Reshaping a nanobody against an archaeal PIN domain

The starting design is a 120-residue nanobody that sits against a largely helical face of an archaeal PIN domain-containing protein, using its CDR loops and part of its framework. Every structure and binding outcome here comes from computation, and none from measurement.

Target sequence: MSVIGLDTCSIIDIFRGDKSIKKFLINNNEVLSATILSYLELQFGINPDDKDHKEEQKYYDNFFSEILHFRLTDKACKKTSEIHWKLRKKGRKIDQFDCTIAGIFLSNGVNKILTRNTKHFERIDKIRVIRY

Starting nanobody: QVQLVESGGGLVQPGGSLRLSCAASGFTLSDYNMSWVRQAPGEGFEWVSSILFNGMILDGDSAKGRFTTSRDDAKNTLYLQMSNLQPEDTGVYYCATDRGFGSRRQYDSWGQGTQVTVSS

Backbone model:
Amino acid sequence: MSVIGLDTCSIIDIFRGDKSIKKFLINNNEVLSATILSYLELQFGINPDDKDHKEEQKYYDNFFSEILHFRLTDKACKKTSEIHWKLRKKGRKIDQFDCTIAGIFLSNGVNKILTRNTKHFERIDKIRVIRY
Amino acid sequence: QVQLVESGGGLVQPGGSLRLSCAASGFTLSDYNMSWVRQAPGEGFEWVSSILFNGMILDGDSAKGRFTTSRDDAKNTLYLQMSNLQPEDTGVYYCATDRGFGSRRQYDSWGQGTQVTVSS
């Protein structure tokens, strides 16, 4: 059974019950995975002083406890640097969060990323971008 | 149209068990993320648990180790099996369609609720 990586937008679409990602996941049996960077991106939407966000925080914590997710290790950092400089050599840039997400996945042997935003990852060697 | 009807509430002693049901009509439960939400007397709403469209179950603090959420697709019914109930579990339990977290759009459709009372 193969592993597929989720970016932040695909995680949010799962939470929303988006029709397109639902259709993809029902027709595919891949193991879902995420990175700690998507957890961080979700945290930017949490105001700790807002009581409505307390349940949101618990929801995210529970989701990440139930899904395979990878940390930002030294190996992942080095992989991210390789991606960044390969793209820069070609005169190209991607968002630092997306670059790091890809670096984490590749450092863990995950080369497929499920995303609505294919342009975020399509320029990265060794990444197979799966759209939904 | 879209309707959610909770049932199975009642009076139980501490340590008791109940199974709540949520019958859906006008839509297919498995097409949506579904949540159980409760409200104690004089309190705000508390998220209890969710089942995502892909079957993944997310439990809030009140549910972990005591409550089990499940879905019967053939009956289009959501269940909450509650065990080891305590007085602080007293409240009205609702099922709702869940569009994820965001300040205004967490829950779209609600049932009328079923009362659970835990007292000796």

Residues are numbered sequentially along each chain, not by an antibody scheme. In CDR1, Asp31 pairs with the target's Lys22, and Asn33 hydrogen bonds to the backbone of the target's Ile14 and Phe15. CDR2's Phe53 rests on target residues Ile14, Gly17, Lys22 and Leu25. Its neighbors Leu52, Met56 and Leu58, together with the framework's Trp47 and Asp61, lie along a target helix that carries Glu55, Lys58, Tyr59, Asn62, Phe63 and Glu66. Each step makes one substitution in the nanobody and is compared with the best design so far.

Changing glutamine 106 to tyrosine in CDR3 is predicted to weaken binding greatly. The glutamine has no lasting contact with the target, and the variant cannot be placed with confidence. A bulky ring might disturb the loop's shape, but the contacts offer no explanation.

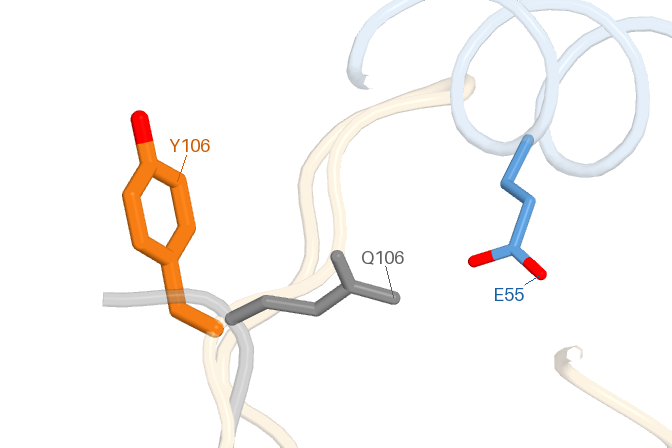
Glutamine 106 to tyrosine, overlaid on the earlier pose near the target's Glu55, with the old side chain gray, the new one orange and target residues blue. Each close-up shows one of several predicted models, with close polar atoms joined by dashes; the text goes by what most predictions agree on, which may be fewer bonds.

Isoleucine 57 to valine, in CDR2, is favored by the calculation. Both side chains only graze the target's Asn62 and Glu66, so the contacts do not show why losing a methyl group should matter. Val57 is carried forward.

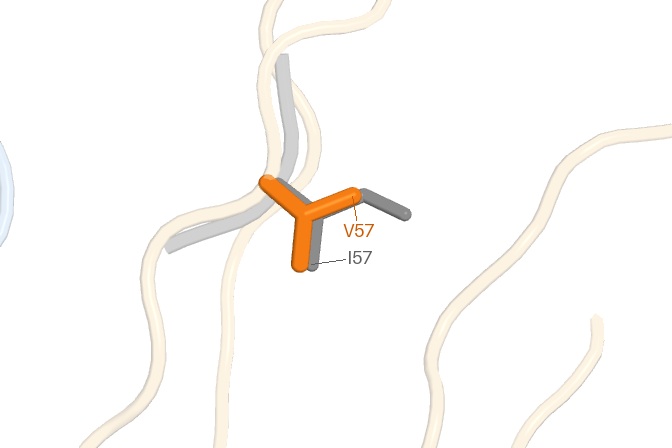
Isoleucine 57 to valine, with no target residue near enough to be drawn.

With asparagine 33 changed to glutamate in CDR1, predicted binding is sharply reduced. Asparagine's amide can donate hydrogen bonds, and here it engages the backbone of the target's Ile14 and Phe15. Glutamate is longer, negatively charged and unable to donate, which may be why no reliable pose emerges.

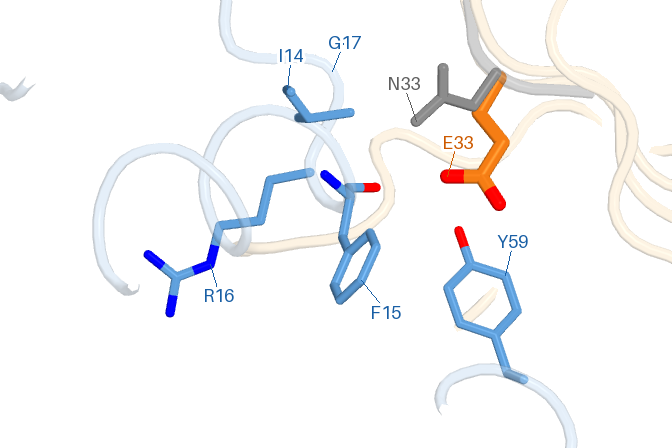
Asparagine 33 to glutamate, overlaid on the earlier pose beside the target's Ile14, Phe15, Arg16, Gly17 and Tyr59.

The next step, leucine 58 to phenylalanine in CDR2, is strongly disfavored by the calculation. The ring keeps leucine's contacts with the target's Tyr59, Asn62 and Phe63 and adds Phe15, but the interface shifts around it. The nanobody's Leu52 and Phe101 also pick up Phe15, and its Ser50 hydrogen bonds to Tyr59. Meanwhile Leu52 leaves Phe63, and Trp47 loses its backbone hydrogen bond to Glu55 and its contact with Lys58. In this design, making room for the ring seems to cost more than it returns.

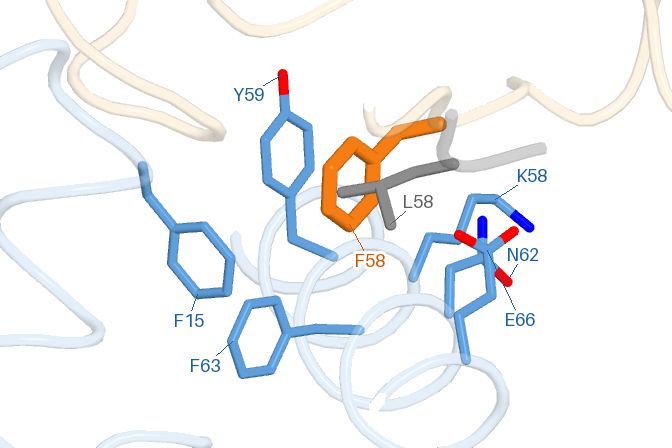
Leucine 58 to phenylalanine among the target's Phe15, Lys58, Tyr59, Asn62, Phe63 and Glu66.

Replacing asparagine 54 with phenylalanine, also in CDR2, is predicted to strengthen binding. The asparagine merely brushes Leu32, on a strand of the target, whereas the ring settles against both Leu32 and Ile14. A nonpolar side chain probably suits this greasy patch, covering surface that the small amide leaves unused. Phe54 joins Val57 in the best design so far.

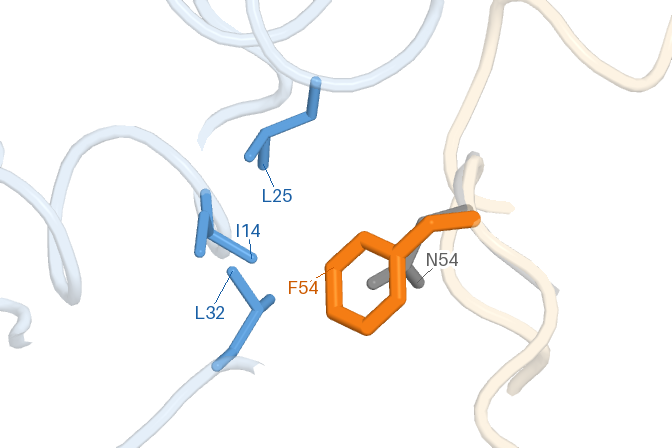
Asparagine 54 to phenylalanine beside the target's Ile14, Leu25 and Leu32.

Leucine 52 to asparagine is expected to hurt a great deal. This CDR2 leucine leans on the target's Phe63, and without it the complex has no dependable pose. The two side chains are similar in size, so the likely problem is polarity: an amide gives up water to sit against a phenyl ring and gets little back.

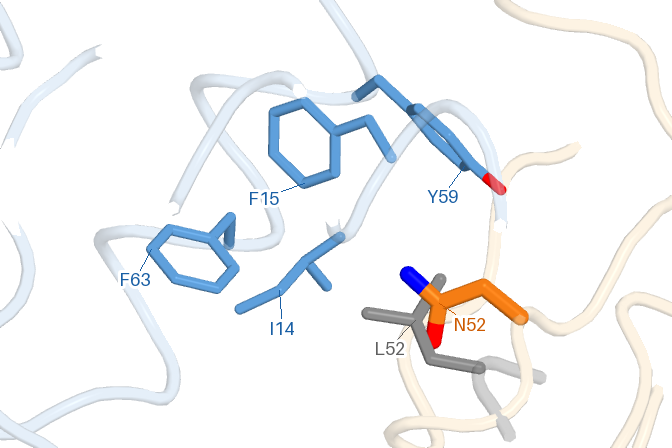
Leucine 52 to asparagine near the target's Ile14, Phe15, Tyr59 and Phe63.

In CDR3, changing tyrosine 107 to isoleucine gives a design that is predicted to bind worse. Neither residue touches the target consistently, and the nanobody's Phe101 even gains a contact with the target's Tyr60. The contacts leave this loss unexplained, though the tyrosine may help support the loop.

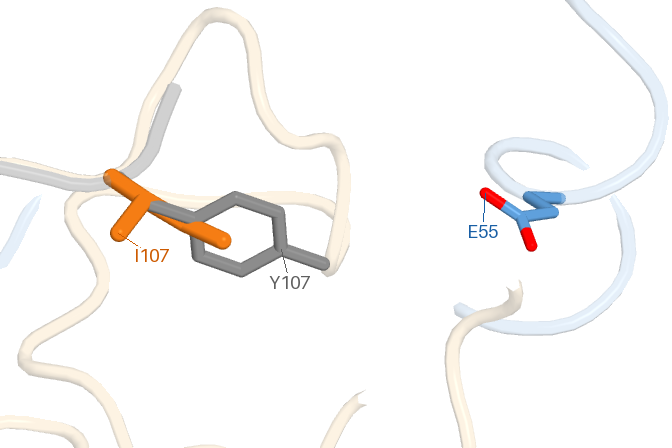
Tyrosine 107 to isoleucine, shown with the target's Glu55.

Asparagine 33 to serine is predicted to weaken binding substantially. Serine only skims the target's Ile14, and the side-chain hydrogen bonds to the Ile14 and Phe15 backbone disappear. A new backbone hydrogen bond from the nanobody's Gly100 to Phe15 does not make up for them. Taken with the glutamate result, this suggests the site needs both asparagine's reach and its amide.

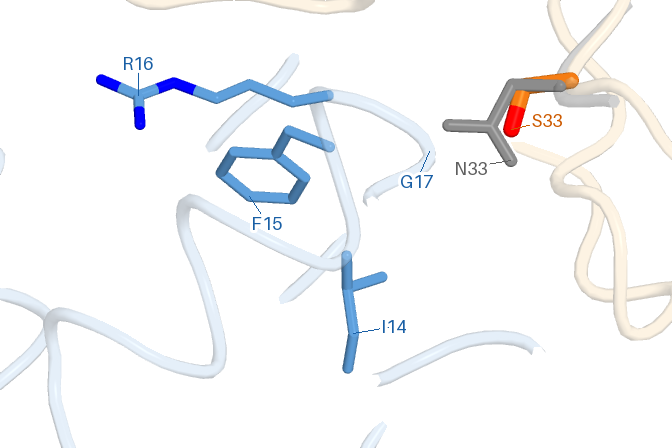
Asparagine 33 to serine beside the target's Ile14, Phe15, Arg16 and Gly17.

When methionine 56 becomes arginine in CDR2, predicted binding is heavily reduced. The methionine lies across the target's Phe63, Glu66 and Ile67. Arginine could in principle pair with Glu66, but the calculation finds no convincing placement for the variant. Bringing a charge up against Phe63 and Ile67 is the plausible cost.

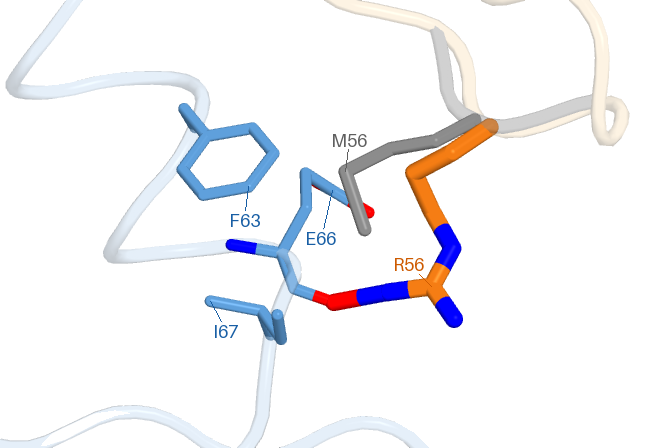
Methionine 56 to arginine near the target's Phe63, Glu66 and Ile67.

The substitution of phenylalanine 53 to isoleucine, in CDR2, is predicted to bind far worse. The ring spans the target's Ile14, Lys22 and Leu25, while isoleucine touches Gly17 and Lys22 and lets go of both hydrophobic partners. The nanobody's Asp31 also trades its backbone hydrogen bond to Lys22 for a salt bridge, and Trp47 no longer rests on Glu55. Being nonpolar is apparently not enough here without the ring's length and breadth.

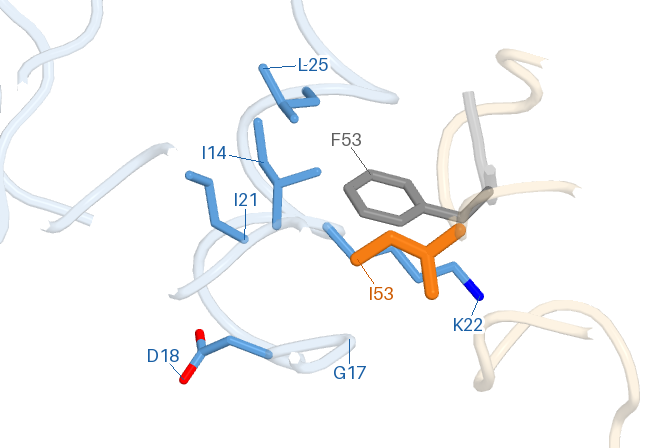
Phenylalanine 53 to isoleucine among the target's Ile14, Gly17, Asp18, Ile21, Lys22 and Leu25.

Serine 50 to tryptophan, at the start of CDR2, is heavily disfavored by the calculation. Serine hardly reaches the target's Tyr59, whereas tryptophan presses on Tyr59 and Phe15. CDR3 gains contacts too, with Phe101 meeting the target's Phe15 and Tyr60 and Gly102 hydrogen bonding to Tyr59. However, the nanobody's Leu58 comes off Tyr59, and Trp47 loses its backbone hydrogen bond to Glu55. So large a side chain probably displaces neighbors that already fit well.

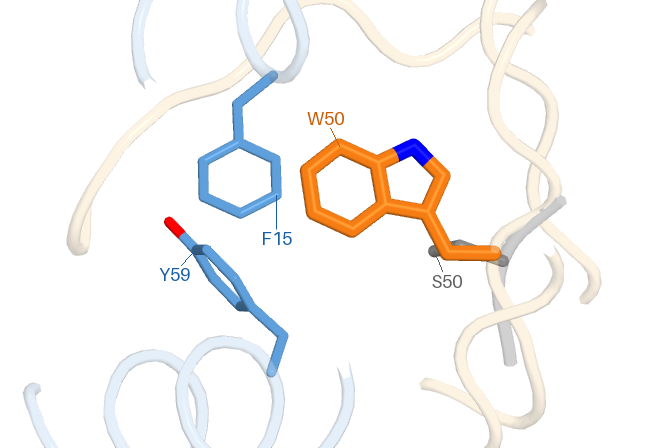
Serine 50 to tryptophan next to the target's Phe15 and Tyr59.

Changing phenylalanine 101 to proline in CDR3 improves predicted binding. Phenylalanine lies against the target's Glu55, Glu56 and Tyr59, and proline keeps the latter two while exchanging Glu55 for Tyr60. Next door, the nanobody's Gly100 forms a backbone-to-backbone hydrogen bond with the target's Phe15. Proline's compact ring stacks well on aromatics, and its restricted backbone may hold the loop in a useful shape. Pro101 is kept alongside Phe54 and Val57.

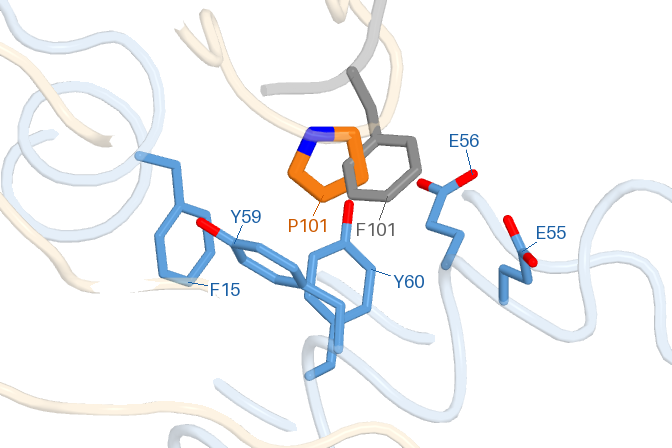
Phenylalanine 101 to proline among the target's Phe15, Glu55, Glu56, Tyr59 and Tyr60.

Aspartate 98 to threonine, also in CDR3, is expected to hurt considerably. The aspartate sits at the fringe of the target's Phe15 and Tyr59, and threonine retains only the faint touch on Phe15. That small difference hardly accounts for the outcome, so the aspartate may have a role in organizing the loop.

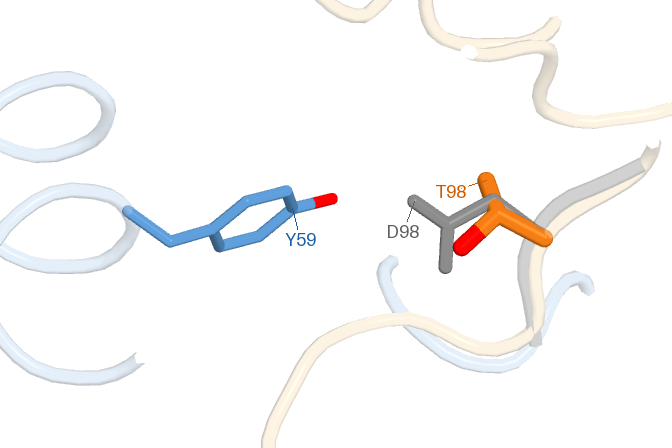
Aspartate 98 to threonine near the target's Tyr59.

Serine 50 to threonine leaves predicted binding essentially unchanged. The added methyl group turns a glancing touch on the target's Tyr59 into real packing, with no evident benefit. The position seems to have room for a methyl group, though not for tryptophan's rings. Ser50 stays.

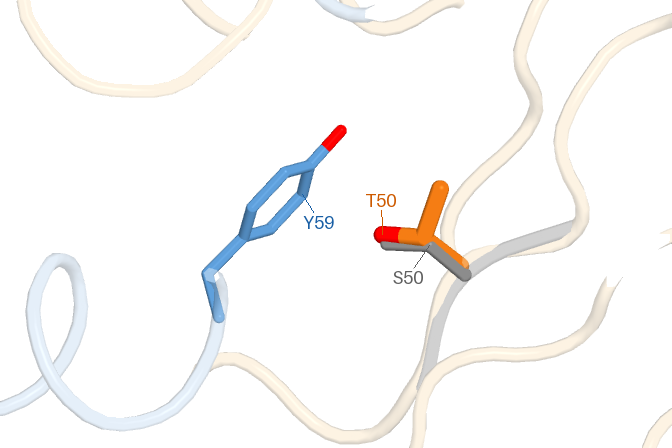
Serine 50 to threonine beside the target's Tyr59.

For glycine 102 to alanine in CDR3, the calculation shows no clear preference. Glycine grazes the target's Glu56, and alanine grazes Glu56 and Tyr60. The methyl group presumably buries too little surface to matter, and the glycine is retained.

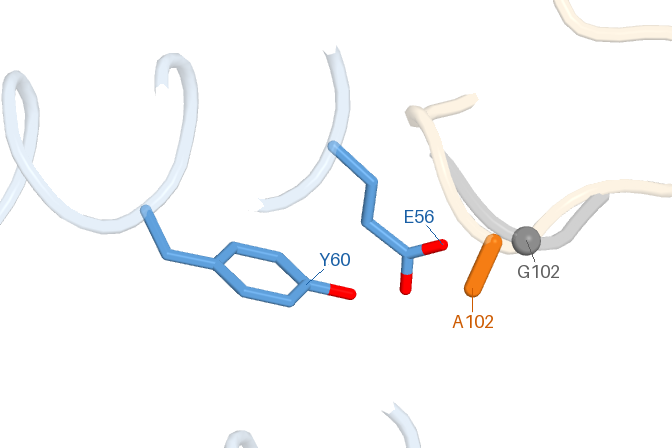
Glycine 102 to alanine near the target's Glu56 and Tyr60.

Leucine 58 to phenylalanine, now in a design containing Phe54 and Pro101, is predicted to bind about as well as the best design so far. The ring keeps the target's Tyr59, Asn62 and Phe63 and extends to Glu66. The nanobody's Trp47 and Asp61 gain contacts with Asn62, and its Lys64 hydrogen bonds to the target's Ser65. In exchange, Asp59 loses its backbone hydrogen bond to Asn62, and Asp61 loses its packing and salt bridge with Lys58. In both settings the ring rearranges its neighbors, but here the gains and losses appear to cancel, so the cost of a substitution can depend on its surroundings. Leu58 remains.

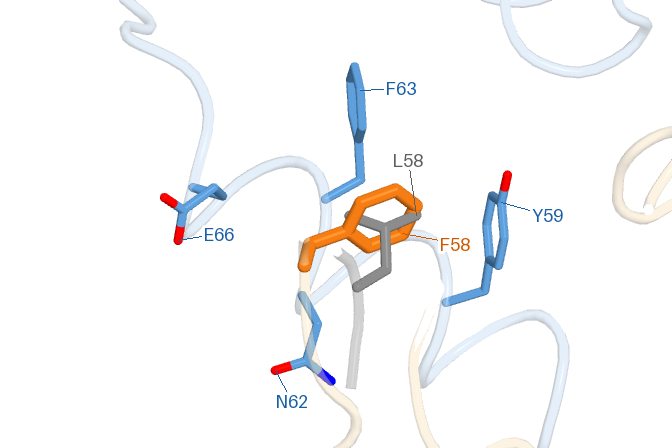
Leucine 58 to phenylalanine against the target's Tyr59, Asn62, Phe63 and Glu66.

The best design overall combines isoleucine 57 to valine, asparagine 54 to phenylalanine and phenylalanine 101 to proline. It is predicted to bind far better than the starting nanobody, and its interface is modelled with confidence.

Final nanobody: QVQLVESGGGLVQPGGSLRLSCAASGFTLSDYNMSWVRQAPGEGFEWVSSILFFGMVLDGDSAKGRFTTSRDDAKNTLYLQMSNLQPEDTGVYYCATDRGPGSRRQYDSWGQGTQVTVSS

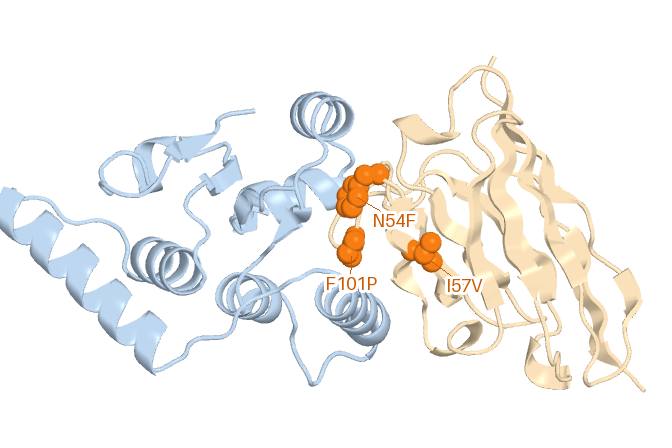
The final complex, with the target pale blue, the nanobody pale orange and the side chains that differ from the start as orange spheres.

Against this target, the predictions favor a hydrophobic CDR2 with well-matched shapes. That means aromatic rings at 53 and 54 to cover the target's Ile14, Leu25 and Leu32, and nonpolar chains such as Leu52, Met56 and Leu58 around its Phe63. They also favor Asn33 for hydrogen bonding to the target backbone at Ile14 and Phe15, and a compact proline at 101 against its Tyr59 and Tyr60. Framework residues Trp47 and Asp61 complete the modelled interface along the target's Glu55, Lys58 and Tyr59, though neither was varied.

The predictions argue against polar or charged groups at 52 and 56, a smaller branched chain at 53, and bulk at 50, while a ring at 58 is neutral at best. They also prefer Val57 and favor leaving Asp98, Gln106 and Tyr107 in place, even though these residues make little or no contact with the target.